Fitting a helical minibinder to an acidic DUF1292 protein

How can a small helical protein hold on to a surface that is both oily and acidic? That was the problem posed by our target, a DUF1292 domain-containing protein, where nonpolar side chains lie among many aspartates and glutamates. Nonpolar groups favor burial, whereas carboxylates are costly to take out of water unless they are given a partner.

The target sequence was: MQITTASLIVNPCDDEYDDMALLCCHSEDGELFSLTRFPDENEVEITIRDDKTHTVSSLKVTFSAERLLVEIDPADGNELDGHKVFEIHHSTSADELRDVEETLQIILENVGTYVSEIA

The starting binder, 84 residues long, was: MSSLLPKMLEELIETYGGGDFIEIVLAMSEYIDSIEEGKEIAKKVAKRFQKRGESEEVIDEVMKILNYKFYLRRRVKRRRERKQ

Structure prediction before any mutation:
């Protein structure tokens, strides 16, 4: 699944929403992509197109200045329209990249693999 | 809640002044109960500041912010229901 967005929006701990860690963006068509994590859970929820959600217990996320790559098990992809790879092309400003990276590490703690390609 | 929004909008416009269109919409987002209310608020704020933001592009940007807030409310609601 290919997505193009202007910016990745992150919150490492939203105390108004049960300390949820969040990464999200909107595609050029206005559809949501998000990763959410609650600190007392061992799963990450993936949301696509505003209404299709699935919780995974394993994923790999690779992050660079131009790309976010999310890879899930094929079995989990069946619940997300058969997609097991989500490639998000983003133009997030350079001064926000560290915040995105820190939030991803929180989201993926004990659940996923984080690969940083930030130079 | 909808009857309070016009008064809150006027107070926020006075507080943040011209140019803080996005902050005003964000401040209102906690009190908006529907996307349709959010769209109407965005149009009124854009007109009030006489921005070229009455364009479809500015309305779309505001709607992304509101969709984000409504998504957060629903996501938390799902978690709380699973714990019951």

Every structure and every effect on binding here was computed from a predicted interface, and none was measured. Each trial edited the best design so far, which I will call the template, and was compared with it. Edits always refer to the binder. At the outset, the prediction could not place the binder on the target with confidence.

In trial 1, the K64Y, L72I, R73Y and R79W variant was a weaker predicted binder than the template. All four edits lay in helix 4, and three exchanged a positive charge for an aromatic ring. That might suit an acidic target poorly, but neither design had a reliable placement, so there were no contacts to compare.

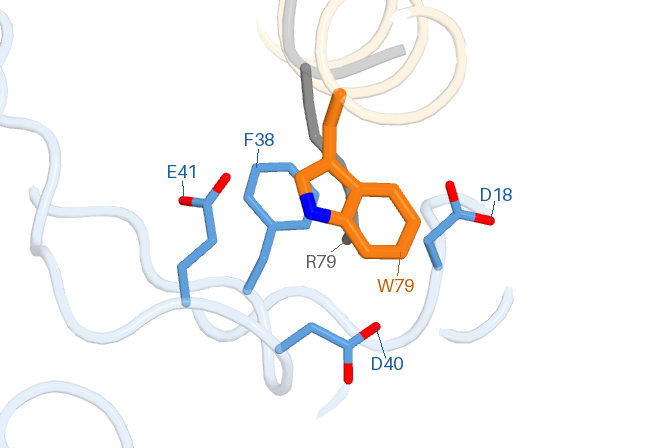
Binder edit R79W near target D18, F38, D40 and E41, with the old side chain in gray, the new one in orange and target residues in blue. Here and below, any dashes link polar atoms that lie close in one sampled model; the discussion ignores those that don't recur across predictions.

In trial 2, K64E kept predicted binding about steady. It reversed a charge in helix 4, but with the binder still unplaced, this said little about what the position needed. The template kept K64.

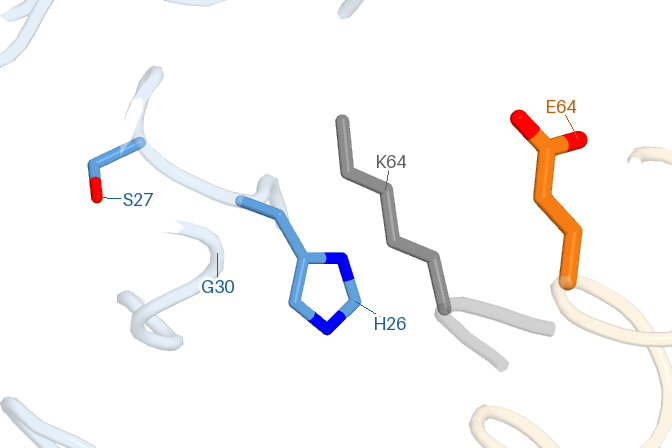
Binder edit K64E with target H26, S27 and G30.

Trial 3 paired R73V with R79F, and predicted binding went down. Two helix 4 arginines became nonpolar, again without a dependable arrangement on the target to explain the result.

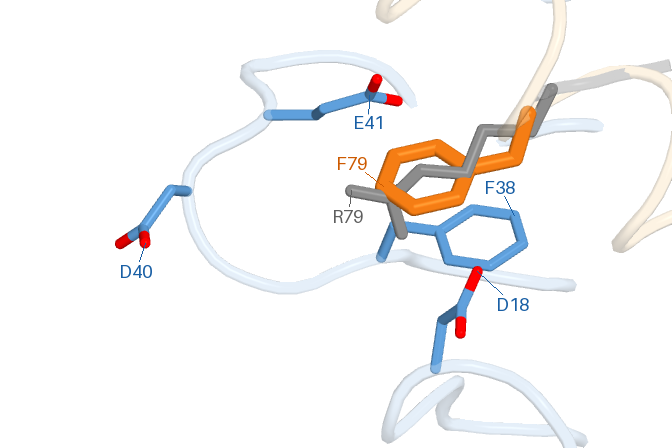
Binder edit R79F with target D18, F38, D40 and E41.

In trial 4, with K64R, K69S, L72I and R79E, the modelled hold on the target was looser than the template's. Helix 4 lost one positive charge and had another reversed. Repulsion from the acidic target was a possibility, though the placement remained too uncertain to tell.

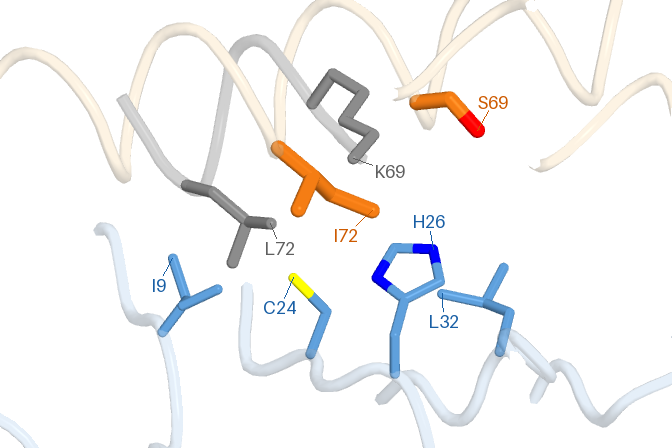
Binder edits L72I and K69S with target I9, C24, H26 and L32, the old binder overlaid on the new pose.

In trial 5, the Y68N and R78D variant was predicted to bind more weakly. Helix 4 gave up an aromatic ring and traded an arginine for an acid, and no trustworthy contacts emerged. The starting sequence remained the template.

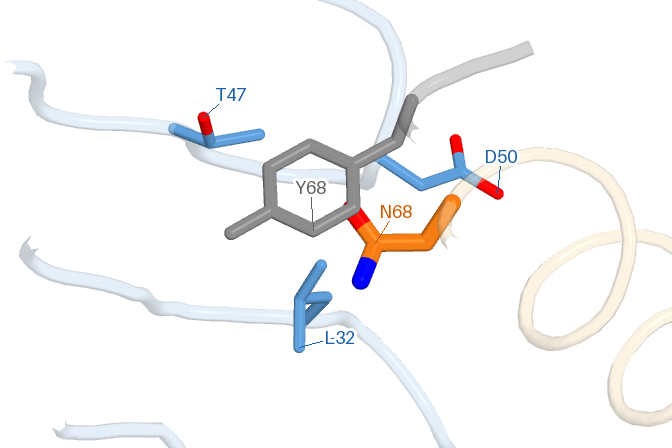
Binder edit Y68N with target L32, T47 and D50, the old binder overlaid on the new pose.

In trial 6, I35V and R73S raised predicted binding, and the binder now took up a definite position. Binder V35, in helix 3, rested against target D50 and D51, while S73, in helix 4, only grazed target Y17. Both side chains were smaller than before and may have let the helices settle, but these modest contacts did not explain the gain, and neither edit was tested alone. Both went into the template.

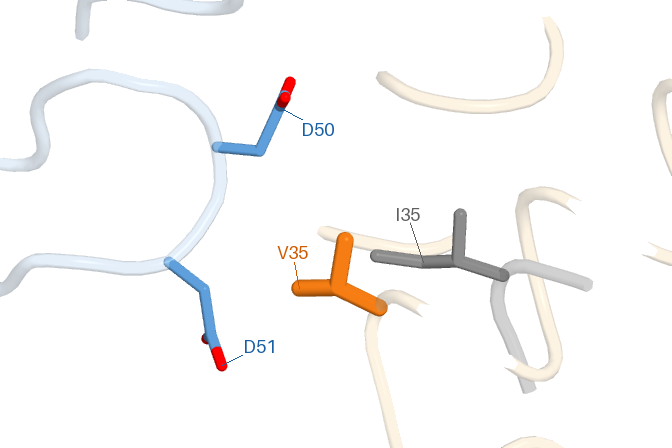
Binder edit I35V with target D50 and D51, the old binder overlaid on the new pose.

Trial 7 introduced K83M, and computed binding was essentially flat. The lysine, at the end of helix 4, had formed a salt bridge with target D40, whereas methionine made no lasting contact. That ion pair seemed dispensable, perhaps because it lay at the edge of the interface. The template was unchanged.

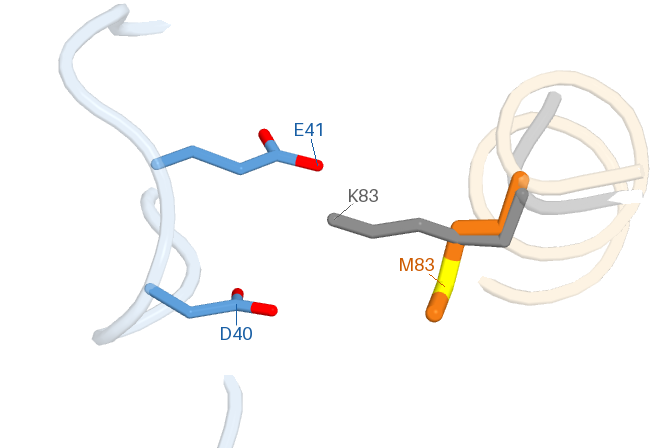
Binder edit K83M with target D40 and E41.

In trial 8, the R75K variant's predicted hold was neither firmer nor looser. In helix 4, arginine had lain against target M20 and F38, hydrogen-bonded to T36 and formed a salt bridge with E45. Lysine lost F38 but kept the others and added a hydrogen bond to target T47, while binder R79 picked up target D18. Either long, positive side chain apparently served, and the template kept arginine.

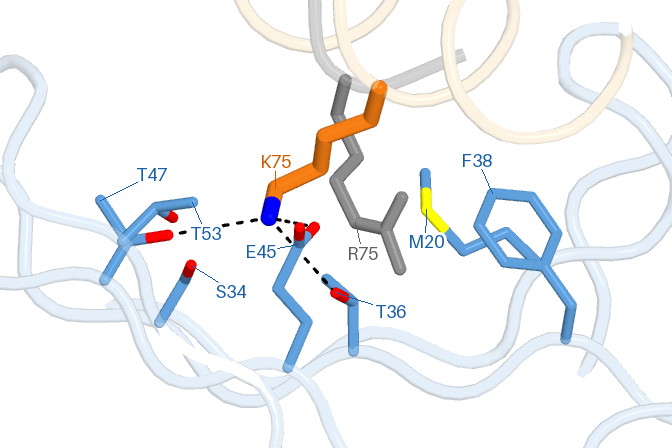
Binder edit R75K with target M20, T36, F38, E45 and T47.

In trial 9, the Y71F, S73L, V76G and R78W variant was a far weaker predicted binder, and it lost its defined position. In the template, binder Y71 touched target L32 and hydrogen-bonded to S34, V76 met target Y17 and F38, and R78 paired with target E45. The edits removed the hydroxyl, the valine side chain and the charge together, and glycine also tends to destabilize a helix. No single cause could be separated out.

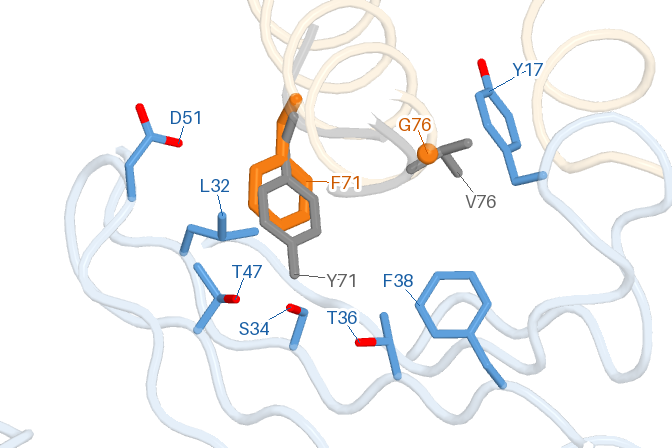
Binder edits Y71F and V76G with target Y17, L32, S34 and F38.

In trial 10, L72N and R74Y lowered predicted binding and left the placement uncertain. Binder L72 had nestled against target Y17, M20 and L22, while its helix 4 neighbor R74 had only skimmed target D50. Putting a polar amide into that nonpolar patch was a plausible cause, though the tyrosine may have contributed.

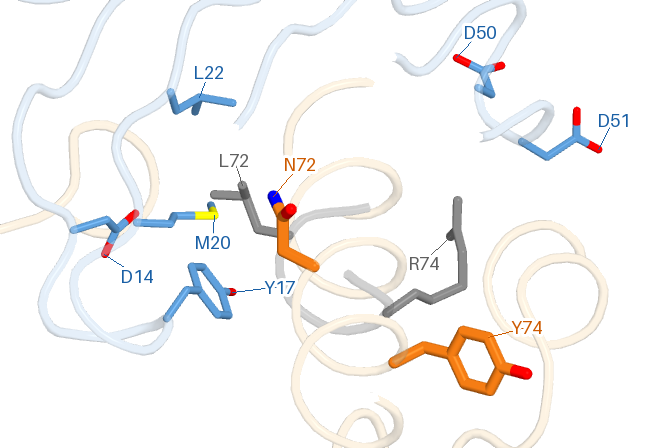
Binder edits L72N and R74Y with target Y17, M20, L22 and D50.

Trial 11 combined L4P, L72I, R75Q and R78Q, and predicted binding fell sharply, with no reliable placement left. Binder L4, in a loop, had made no persistent target contact. The two glutamines, however, removed both of these positions' salt bridges to target E45, and isoleucine changed the shape facing target Y17, M20 and L22. Either change could have mattered.

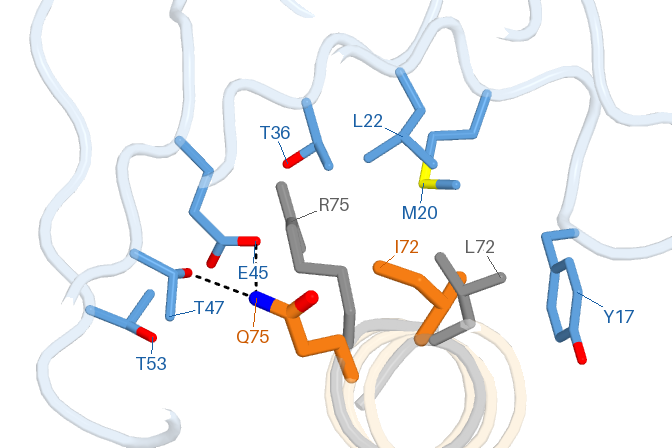
Binder edits R75Q and L72I with target Y17, M20, L22 and E45.

In trial 12, Y71T gave a looser modelled hold. Threonine still touched target L32 but lost both the contact and the hydrogen bond that tyrosine had made with target S34. It has a hydroxyl too, but was presumably too short to cover the same stretch of strand.

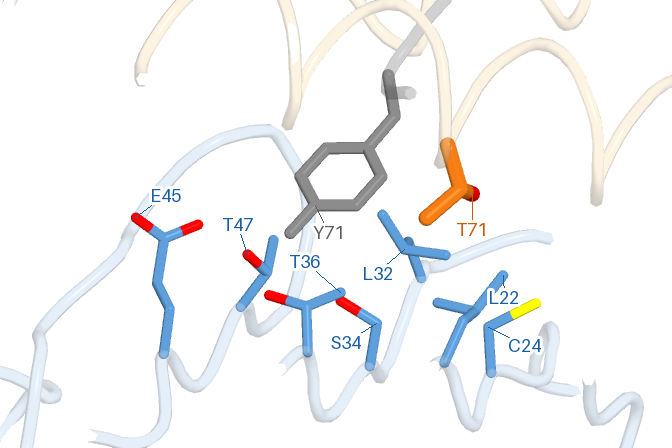
Binder edit Y71T with target L22, C24, L32 and S34.

In trial 13, the R75Q variant was a weaker predicted binder, and it could no longer be placed with confidence. Glutamine can form hydrogen bonds but cannot make arginine's salt bridge to target E45. Since lysine had been tolerated, positive charge on a long side chain seemed to be what this position needed. The template stayed as trial 6 had left it.

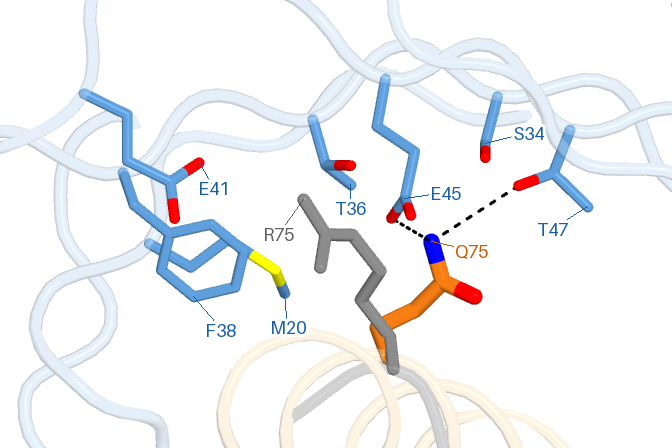
Binder edit R75Q with target M20, T36, F38 and E45.

In trial 14, L5Q, K39Y, Y68A and V76L raised predicted binding greatly, and the binder shifted on the target. Position 5 stayed clear of the interface. In helix 3, position 39 exchanged a salt bridge with target D50 for a ring lying against target H26. In helix 4, Y68 had pressed on target L22, whereas alanine only brushed I9, L22 and C24. Binder L76 kept valine's contacts with target Y17 and F38 and reached D18 as well.

With the shift, binder V35 left target D50 for L32, and binder E36 met L32 and hydrogen-bonded to the D50 backbone. Binder Y71 and R75 lost their hydrogen bonds to target S34 and T36, respectively. Less bulk at 68 and more at 76 may have seated the helix better, but the credit belonged to the set, and all four edits were carried forward.

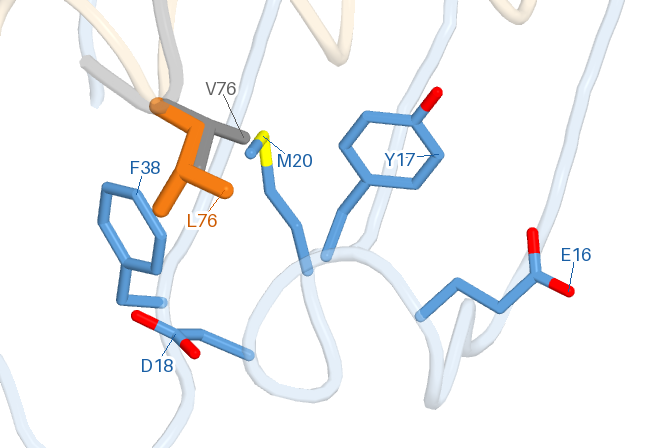
Binder edit V76L with target Y17, D18, M20 and F38.

Trial 15 paired E36V with R74K, and predicted binding dropped steeply. Valine relieved the closeness of two negative charges, binder E36 and target D50, but lost the backbone hydrogen bond and scarcely reached target L32. Lysine at 74 lost the salt bridge that arginine now made with target D51. Both replacements were shorter, so lost reach may have outweighed any relief from repulsion.

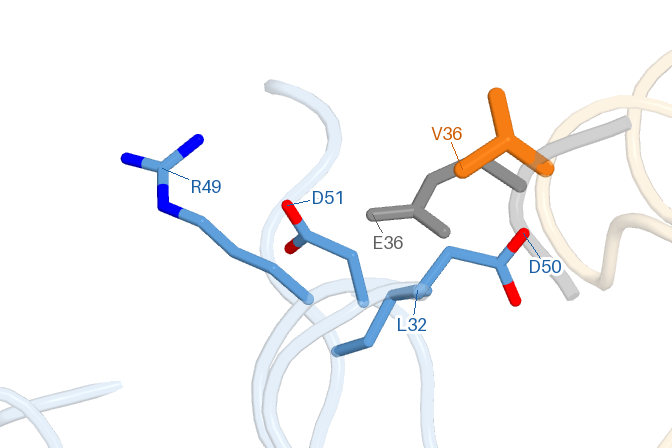
Binder edit E36V with target L32, R49, D50 and D51.

In trial 16, with D33N, S73R, R78M and R82S, the predicted hold was far looser. Binder position 33, in a loop, grazed target D51 both before and after. Some contacts were gained: binder R73 hydrogen-bonded to target Y17, binder S34 met target D51, and binder R80 paired with target D18. But positions 78 and 82 each lost a salt bridge to target E45, and methionine only skimmed target T53, where arginine had rested. Those losses were a likely explanation, although restoring R73 also undid an edit from trial 6.

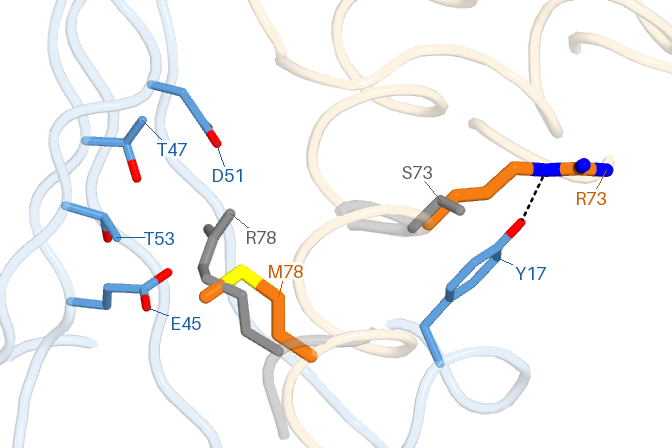
Binder edits R78M and S73R with target Y17, E45, D51 and T53.

In trial 17, the N67V variant was a stronger predicted binder. In helix 4, asparagine had touched target H26, whereas valine settled against target I9. Matching one nonpolar side chain with another probably supplied the gain, even though binder D60 came close to the like-charged target E96. This single edit entered the template.

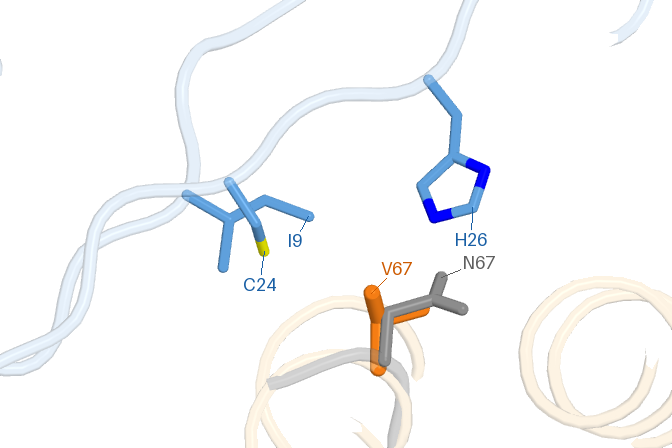
Binder edit N67V with target I9, C24 and H26.

In trial 18, Y39E, Y71P, L72K and L76M lowered predicted binding severely, and the placement became unreliable. Binder Y39 had met target H26, Y71 had covered target L22, C24, H26 and S34, L72 had touched target D14, Y17, M20 and L22, and L76 had met target Y17, D18 and F38. Proline probably disrupted helix 4, and lysine brought charge to a largely nonpolar patch, but the effects could not be disentangled.

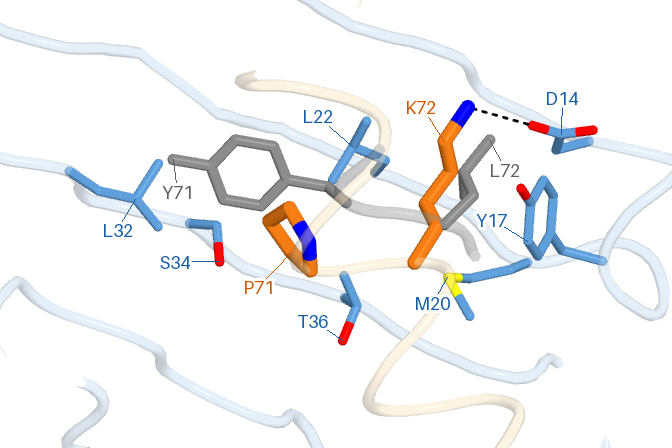
Binder edits L72K and Y71P with target Y17, M20, L22 and S34.

Trial 19 applied Y71T to the current template, and predicted binding went down. Threonine retained only target L22, losing C24, S34 and the hydrogen-bonded H26. Elsewhere, binder E36 gained target R49, binder Y39 gained target G30 and a hydrogen bond to the S27 backbone, and binder D60 moved away from target E96. These changes apparently did not make up for the missing ring, and the template kept tyrosine.

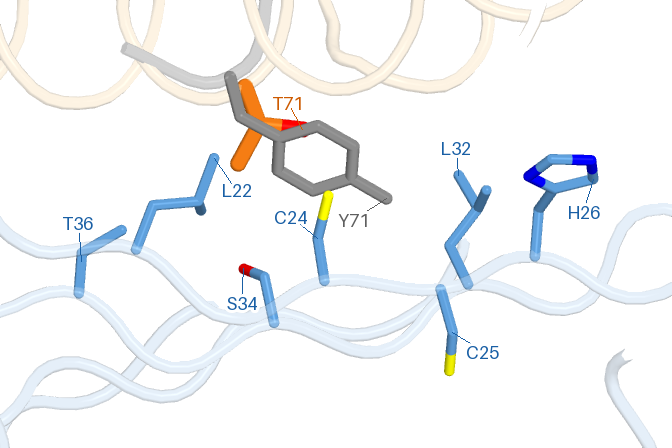
Binder edit Y71T with target L22, C24, H26 and S34.

The best design overall was therefore that of trial 17, carrying L5Q, I35V, K39Y, N67V, Y68A, R73S and V76L. It had a confidently modelled interface and was predicted to bind far better than the start.

Its sequence was: MSSLQPKMLEELIETYGGGDFIEIVLAMSEYIDSVEEGYEIAKKVAKRFQKRGESEEVIDEVMKILVAKFYLSRRLKRRRERKQ

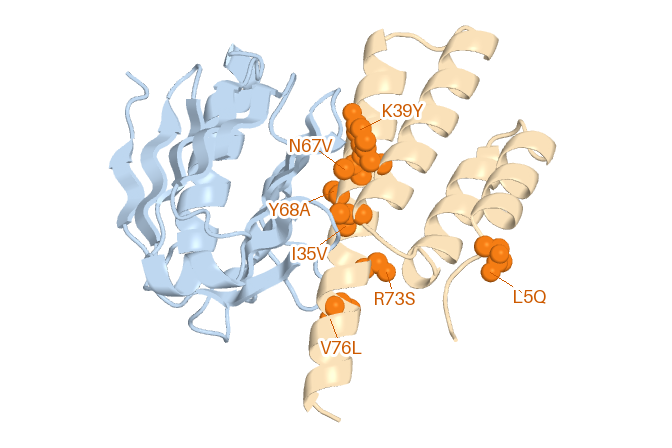
The final complex, with the target in pale blue, the binder in pale orange and side chains that differ from the start as orange spheres.

So what did this target want? The predictions favored a long helix with a nonpolar middle and positive charges around it. Single edits supported valine at binder position 67 against target I9, the reach of tyrosine at 71 across the strands, and arginine or lysine at 75 beside target E45. Combined edits were consistent with leucines at 72 and 76 over target Y17, M20, L22 and F38, small residues at 68 and 73, and V35, E36 and Y39 near target L32 and H26.

Around that core, binder K64 paired with target E96, K69 with D14 and E16, R74 with D51, R78 with E45, and R79 with D18, D40 and E41, although their individual worth in this interface was not established. The predictions argued against shortening Y71 or neutralizing R75. Less directly, they argued against polar residues at 72, proline or glycine in helix 4, and stripping away the positive charges that faced target E45.